User: Which surface does this nanobody cover on its target, a bacterial CENP-V/GFA domain-containing protein?

Target: MTAIEISCLCGAVKVRINGEPLVQFYCHCDDCQAVHGGAYIGVAIYPSQAVAVTQGELVSWTLKSLPRQRCAICGTPMIARVLGLGGCGVLAHRLPKGMFKPEFHIQCQHALLPIKDDLPHFAAFPARFGGVDDTVEW

Starting nanobody: EVQLVESGGGLVQPGGSLRLSCAASGFTFSKSIMSWVRQAPGKGLEWIGRIAIEGYTFYNPSLQSLVTISRDNSKNTLYLQMNSLRAEDTATYYCARVKEPFGEYDYWGQGTTVTVSS

Predicted starting complex, target first:
Amino acid sequence: MTAIEISCLCGAVKVRINGEPLVQFYCHCDDCQAVHGGAYIGVAIYPSQAVAVTQGELVSWTLKSLPRQRCAICGTPMIARVLGLGGCGVLAHRLPKGMFKPEFHIQCQHALLPIKDDLPHFAAFPARFGGVDDTVEW
Amino acid sequence: EVQLVESGGGLVQPGGSLRLSCAASGFTFSKSIMSWVRQAPGKGLEWIGRIAIEGYTFYNPSLQSLVTISRDNSKNTLYLQMNSLRAEDTATYYCARVKEPFGEYDYWGQGTTVTVSS
């Protein structure tokens, strides 16, 4: 497996990813909509040790209990720390094209836009992450 | 009052095995996501793995072959089985309750120290 490098939009921050993701999904929650200014976002969660900031500075703040990090210069969101999974959520828009392979959608009960694809559309979370596997109809 | 109390730490030889316990009280243990985390001297926290309410486990891939997390809901107890221990596994081991599926820990135990040394 080959390590990859991603960057913020301005190039000041570089992040190296060396490993496979634990899980990949689209999130429609209110927090993600508010923080990113969009209808939903793609997230790939890697083990924290697989992700290293190799150049530049991130600024961090914690929304509720989730630390979110973005480039100190251009503001590009890069990482969300998912401490309960020992994970580092990398935003799909920074991954090389074709690398993001989402497995499902979460928090669809808060969705602004129904997405009619073949993936499971969980109202909250899958049972294996502490939800109940309820889905929405889109 | 939420309490988490780890036990079972101590001195173990390289290649040995150890089972840690975490006694939980003050909350509905059977409906909680629980995690093990360790901190080696002078290092940051390292996530070991977690167990969900239906028994699904997720492990740090670098530790997956060495550890097994289990729970006994009738005893309100979380377990960490560690095998083939190495000097780098010397650390304080904590159990913690996961507040939300992708959220932070809201309660921590005091830790139990494991020393792997000949």

Advisor: It covers a largely hydrophobic patch formed by target strand residues such as L22, F25 and I45 and two loop stretches, L83 to G86 and the one around F129. The structures and binding effects described here are computed predictions, not measurements. Each variant is compared with the template, meaning the best design so far.

User: True or false: P101M strengthens binding to the target.

Advisor: False; predicted binding gets weaker. In the binder's CDR3, P101 rests against target F125 and F129. Methionine is also hydrophobic, but the variant has no reliable pose, perhaps because the loop needs proline's rigidity.

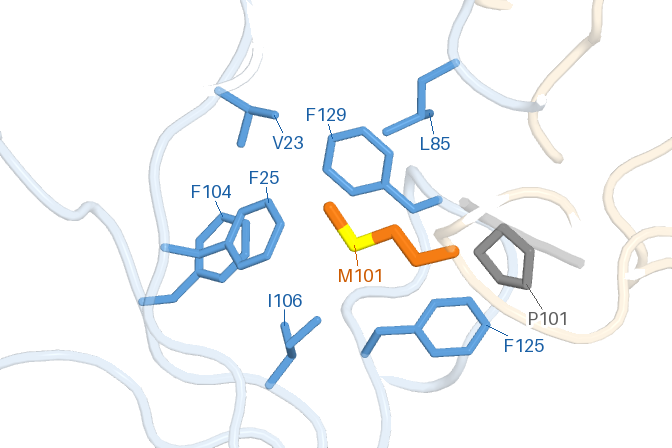
P101M is shown with the old side chain gray, the new one orange and target residues, including F125 and F129, blue. Each close-up shows one of several predicted models, with close polar atoms joined by dashes; a bond that most other predictions lack is treated as absent in the text.

User: Is binding impaired by E104M?

Advisor: Yes, it is predicted to be impaired. E104 in CDR3 lies against target S65 and L83. Methionine removes the charge, and its own contacts are uncertain.

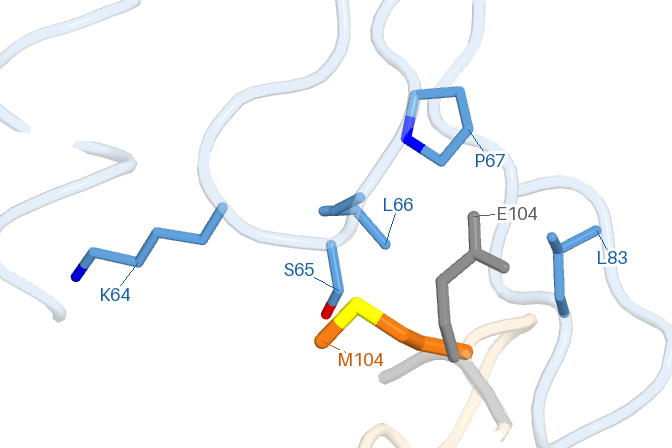
E104M is laid onto the template's pose near target S65, L66 and L83.

User: Say whether Y56L raises binding.

Advisor: It doesn't; it lowers predicted binding. Y56 in CDR2 leans on target R128. The variant cannot be placed with confidence, but an aromatic face plausibly suits arginine better than a branched leucine does.

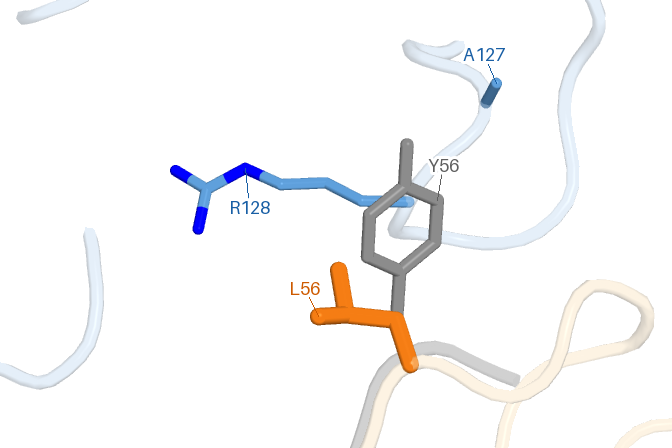
Y56L is laid onto the template's pose beside target A127 and R128.

User: True or false: E104D strengthens binding.

Advisor: True, predicted binding improves, and this becomes the template. Aspartate keeps the contact with target L83 but drops S65, while binder F102 loses target V82. Those losses don't explain the gain, though a shorter acid may hold the same charge with less flexibility.

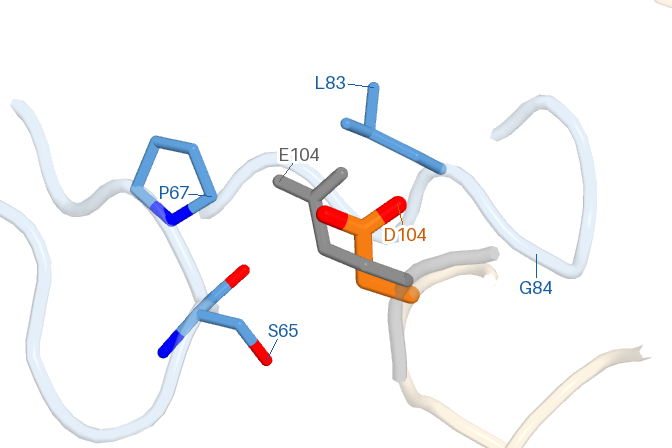
E104D is shown with target S65, P67, L83 and G84.

User: Does A52L impair binding?

Advisor: Yes, severely, in the prediction. A52 in CDR2 only grazes target R128, F129 and G130. With leucine no dependable pose emerges, which suggests there is little room beside this loop.

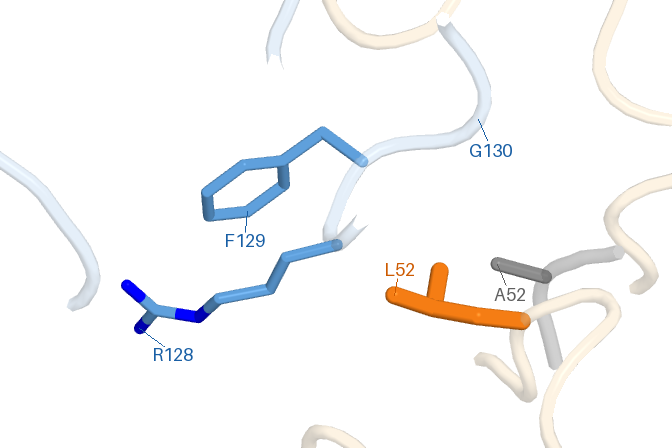
A52L is shown with target R128, F129 and G130.

User: Say whether P101L raises binding.

Advisor: It doesn't; computed binding falls sharply. The template's proline fits against target F125, F129 and G130, whereas leucine leaves the pose unresolved. As with methionine, hydrophobicity alone seems insufficient here.

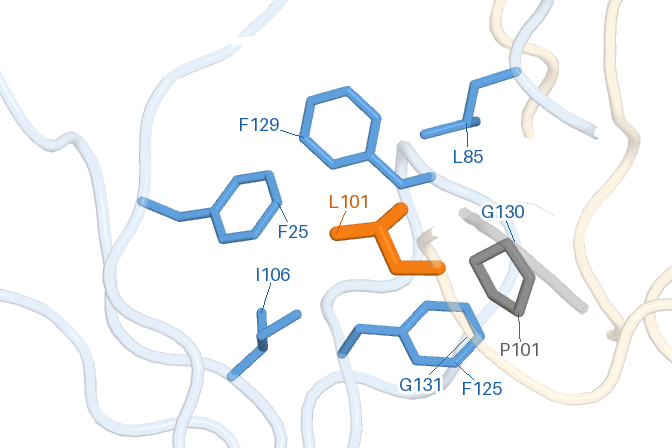
P101L is shown with target residues including F125, F129 and G130.

User: True or false: D104L strengthens binding.

Advisor: False; predicted binding gets much weaker. Binder D104 touches target L83, so leucine might look like a natural partner, yet it yields no trustworthy pose. Both hydrophobic swaps here lose to an acid, suggesting that charge or polarity matters.

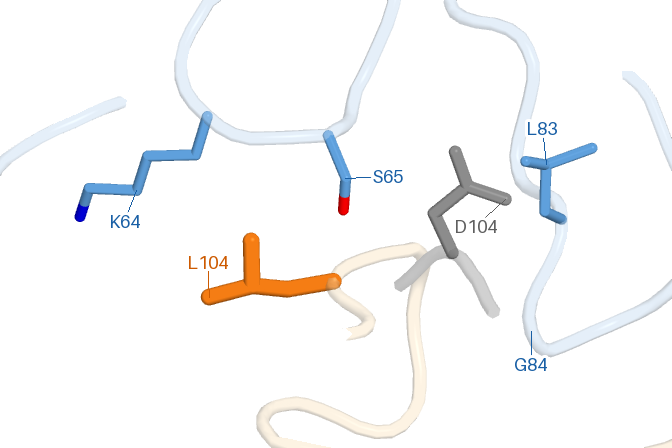
D104L is shown with target K64, S65, L83 and G84.

User: Is binding impaired by V98W?

Advisor: Yes, modelled binding is greatly impaired. V98 in CDR3 sits against target G84. Glycine lets a neighbour come close to the backbone, and tryptophan is probably too large for that space, although its placement is uncertain.

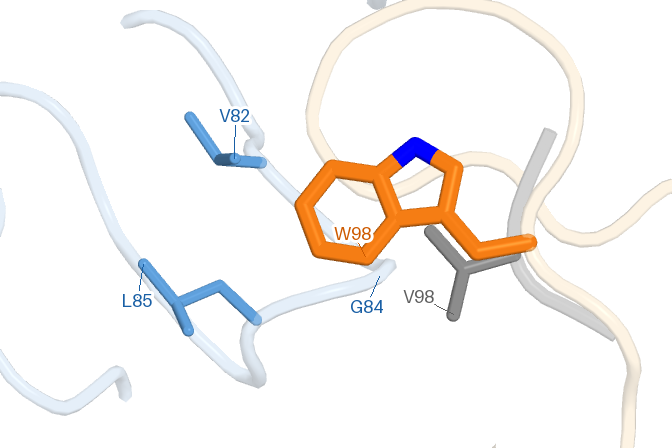
V98W is laid onto the template's pose near target V82, G84 and L85.

User: Say whether F58L raises binding.

Advisor: It does in the prediction, and the swap joins E104D in the template. F58 in CDR2 touches target L85 and F129, while leucine keeps only L85. A smaller hydrophobic side chain may fit more easily, but the contacts alone don't account for the gain.

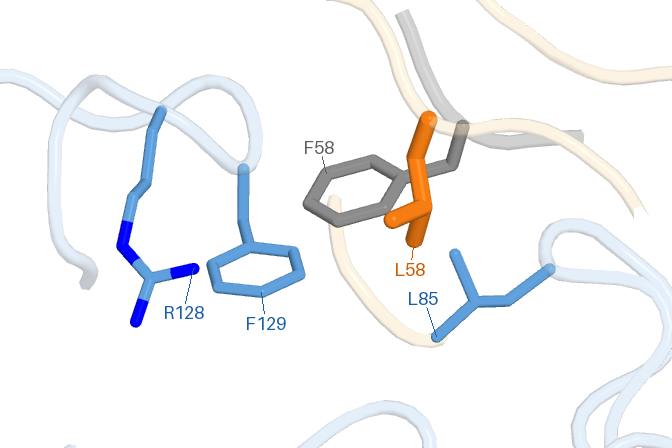
F58L is shown with target L85, R128 and F129.

User: True or false: V98Y strengthens binding.

Advisor: False; binding is expected to be far weaker. Valine's contact with target G84 gives way to an uncertain pose. Tyrosine and tryptophan both point to a space too tight for an aromatic ring.

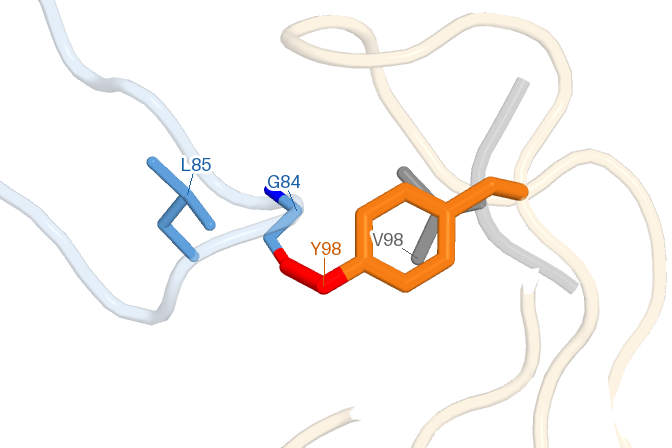
V98Y is shown with target G84 and L85.

User: Is binding impaired by A52L together with F102I?

Advisor: Yes, predicted binding suffers heavily. Binder A52 skims the target loop from A127 to G130, while F102 in CDR3 nestles among target F25, I45, L85, I106, F125 and F129. Neither new residue can be placed reliably. Isoleucine may fill that pocket poorly, but A52L is very damaging alone, so the cost of F102I is unknown.

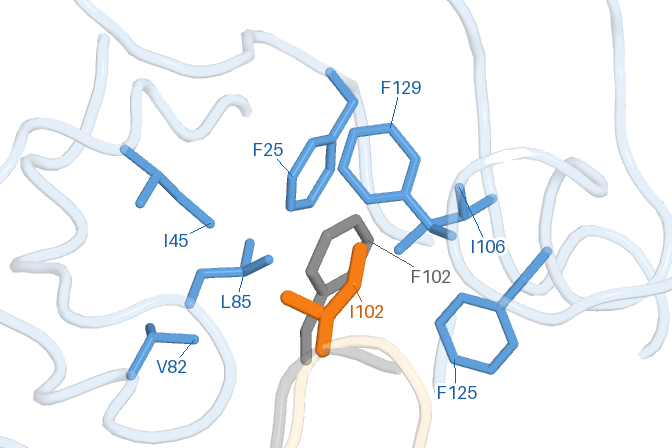
F102I is shown with target residues including F25, I45, I106, F125 and F129.

User: Say whether Y56L with P101M raises binding.

Advisor: It doesn't; the pair greatly lowers computed binding. Binder L56 only brushes target A127 and R128, where tyrosine sits firmly. M101 keeps target F125 and F129, loses G130 and reaches F25, F104 and I106.

The pose also shifts. New contacts form, such as binder L45 with target L83, but others go, including the hydrogen bond from binder N60 to target Q49. Each swap is unfavorable alone, and methionine's extra reach may come at the expense of the wider fit.

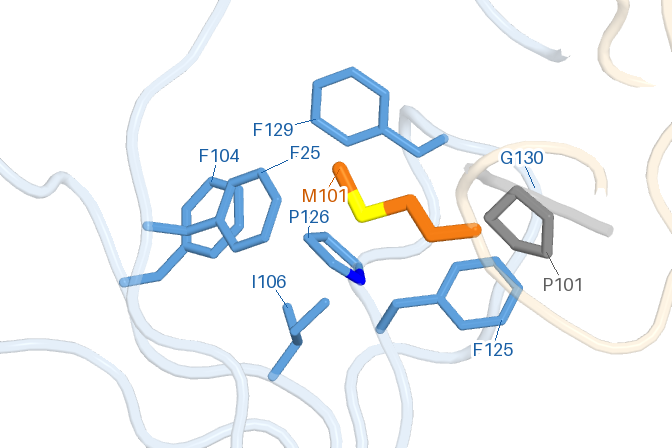
P101M is shown with target residues including F25, F104, I106, F125 and F129.

User: True or false: I53P strengthens binding.

Advisor: True, modelled binding improves, and the template takes on I53P. In CDR2, isoleucine presses on target G130, while proline hardly reaches it. Elsewhere, binder framework residue W47 gains a contact with target L22. Proline may help by setting the loop's shape.

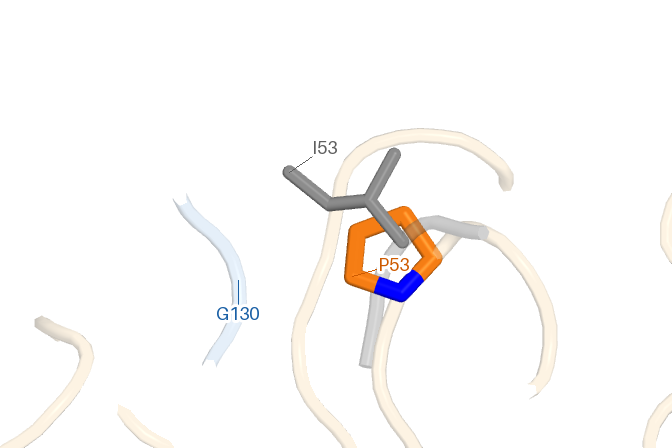
I53P is shown with target G130.

User: Is binding impaired by R50N with E54R?

Advisor: Not at all; predicted binding is enhanced, and both CDR2 swaps enter the template. Binder R50 hydrogen-bonds to the backbone of target G84 and F129 and touches L85, whereas asparagine keeps only the G84 bond. Binder E54 has no steady partner, but arginine there lies against target A127 and forms a salt bridge with D133. Binder L58 also gains target F129. The new charge pair is a plausible contributor, but neither swap is tested alone.

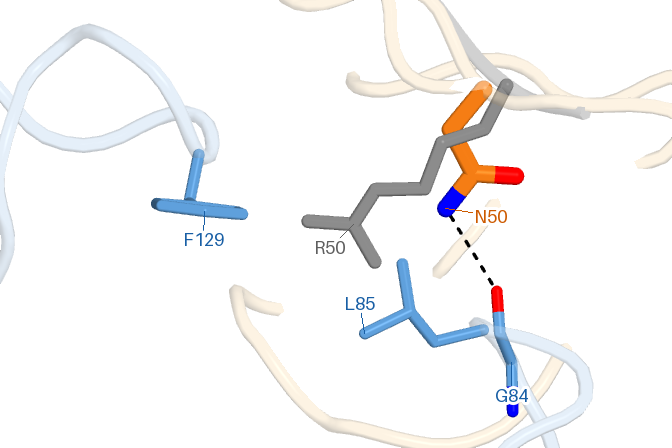
R50N is shown with target G84, L85 and F129.

User: Say whether Y105K raises binding.

Advisor: It doesn't; expected binding drops. Y105 in CDR3 covers target L83 and G84. Lysine hydrogen-bonds to the backbone of both and still rests on G84, but loses the packing against L83. Bonds from a flexible side chain that water solvates well may not repay the loss of the ring.

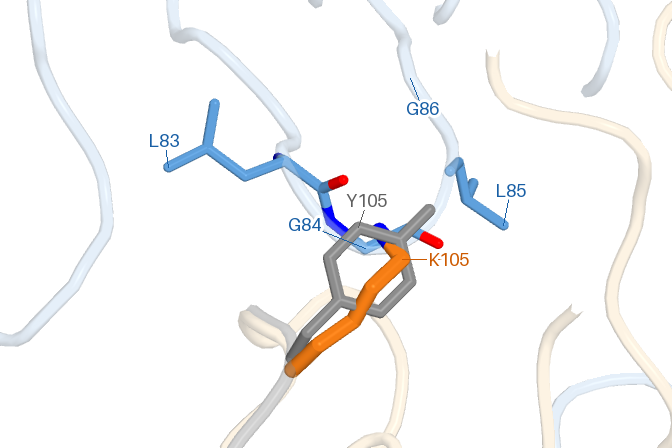
Y105K is shown with target L83, G84, L85 and G86.

User: True or false: N50E strengthens binding.

Advisor: False; predicted binding weakens. Glutamate touches target L85 but gives up asparagine's hydrogen bond to the G84 backbone, and binder L58 loses target F129. Arginine and asparagine can both donate a hydrogen bond to a backbone carbonyl, while charged glutamate cannot, which may explain the loss.

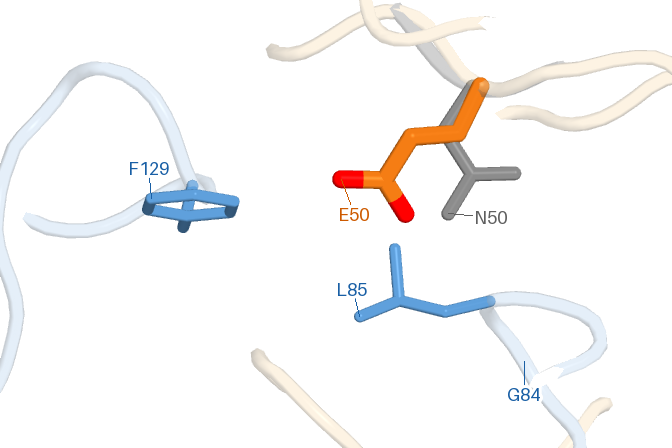
N50E is shown with target G84, L85 and F129.

User: Is binding impaired by P101E?

Advisor: Yes, computed binding is strongly impaired. Glutamate retains proline's contacts with target F125 and G130 but loses F129, as does binder L58. A charge is probably costly beside these aromatic rings, and since hydrophobic replacements also fare poorly, proline's shape seems to matter too.

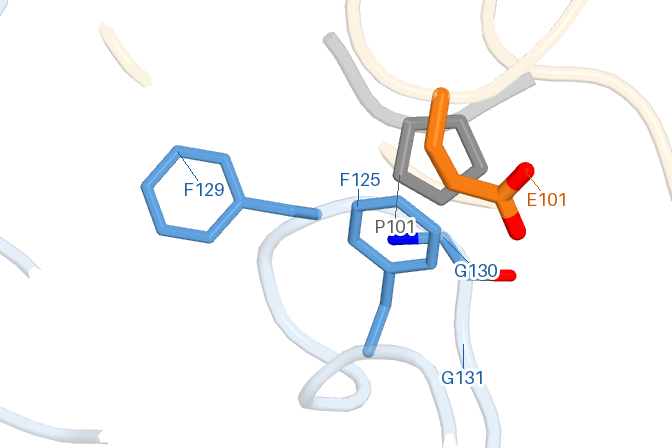
P101E is shown with target F125, F129, G130 and G131.

User: Which design ranks best overall?

Advisor: It is the one carrying R50N, I53P, E54R, F58L and E104D. It is predicted to bind far better than the start, and its interface is modelled with confidence.

Its sequence: EVQLVESGGGLVQPGGSLRLSCAASGFTFSKSIMSWVRQAPGKGLEWIGNIAPRGYTLYNPSLQSLVTISRDNSKNTLYLQMNSLRAEDTATYYCARVKEPFGDYDYWGQGTTVTVSS

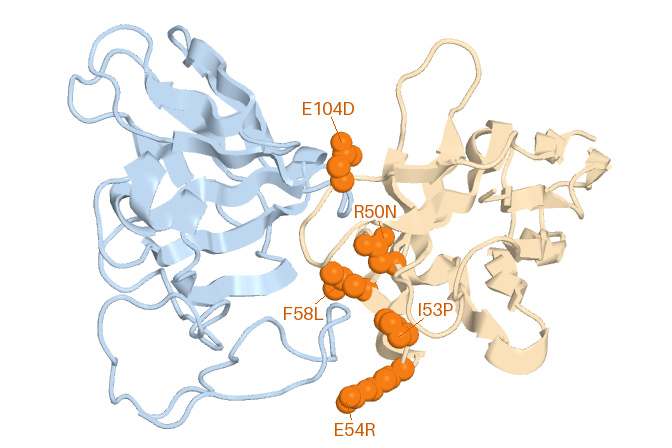
The whole final complex is shown with the target pale blue, the binder pale orange and the side chains that differ from the start as orange spheres.

User: What does this target want from a binder?

Advisor: In CDR3, the predictions favor F102 in the target's hydrophobic pocket, with a rigid P101 against target F125 and F129. Along target L83 and G84, they favor a compact V98, a backbone hydrogen bond from G103, a short acid at 104 and the ring of Y105.

In CDR2, they favor a hydrogen-bond donor at 50 together with an arginine at 54 that reaches target D133, along with a small A52, proline at 53, an aromatic Y56 and leucine at 58. The binder's framework adds packing from W47 and P61 and a hydrogen bond from N60, though no variant tests these.

The predictions argue against bulk at binder positions 52 and 98, hydrophobic residues at 104, glutamate at 50, leucine at 56, lysine at 105 and every replacement tried for P101.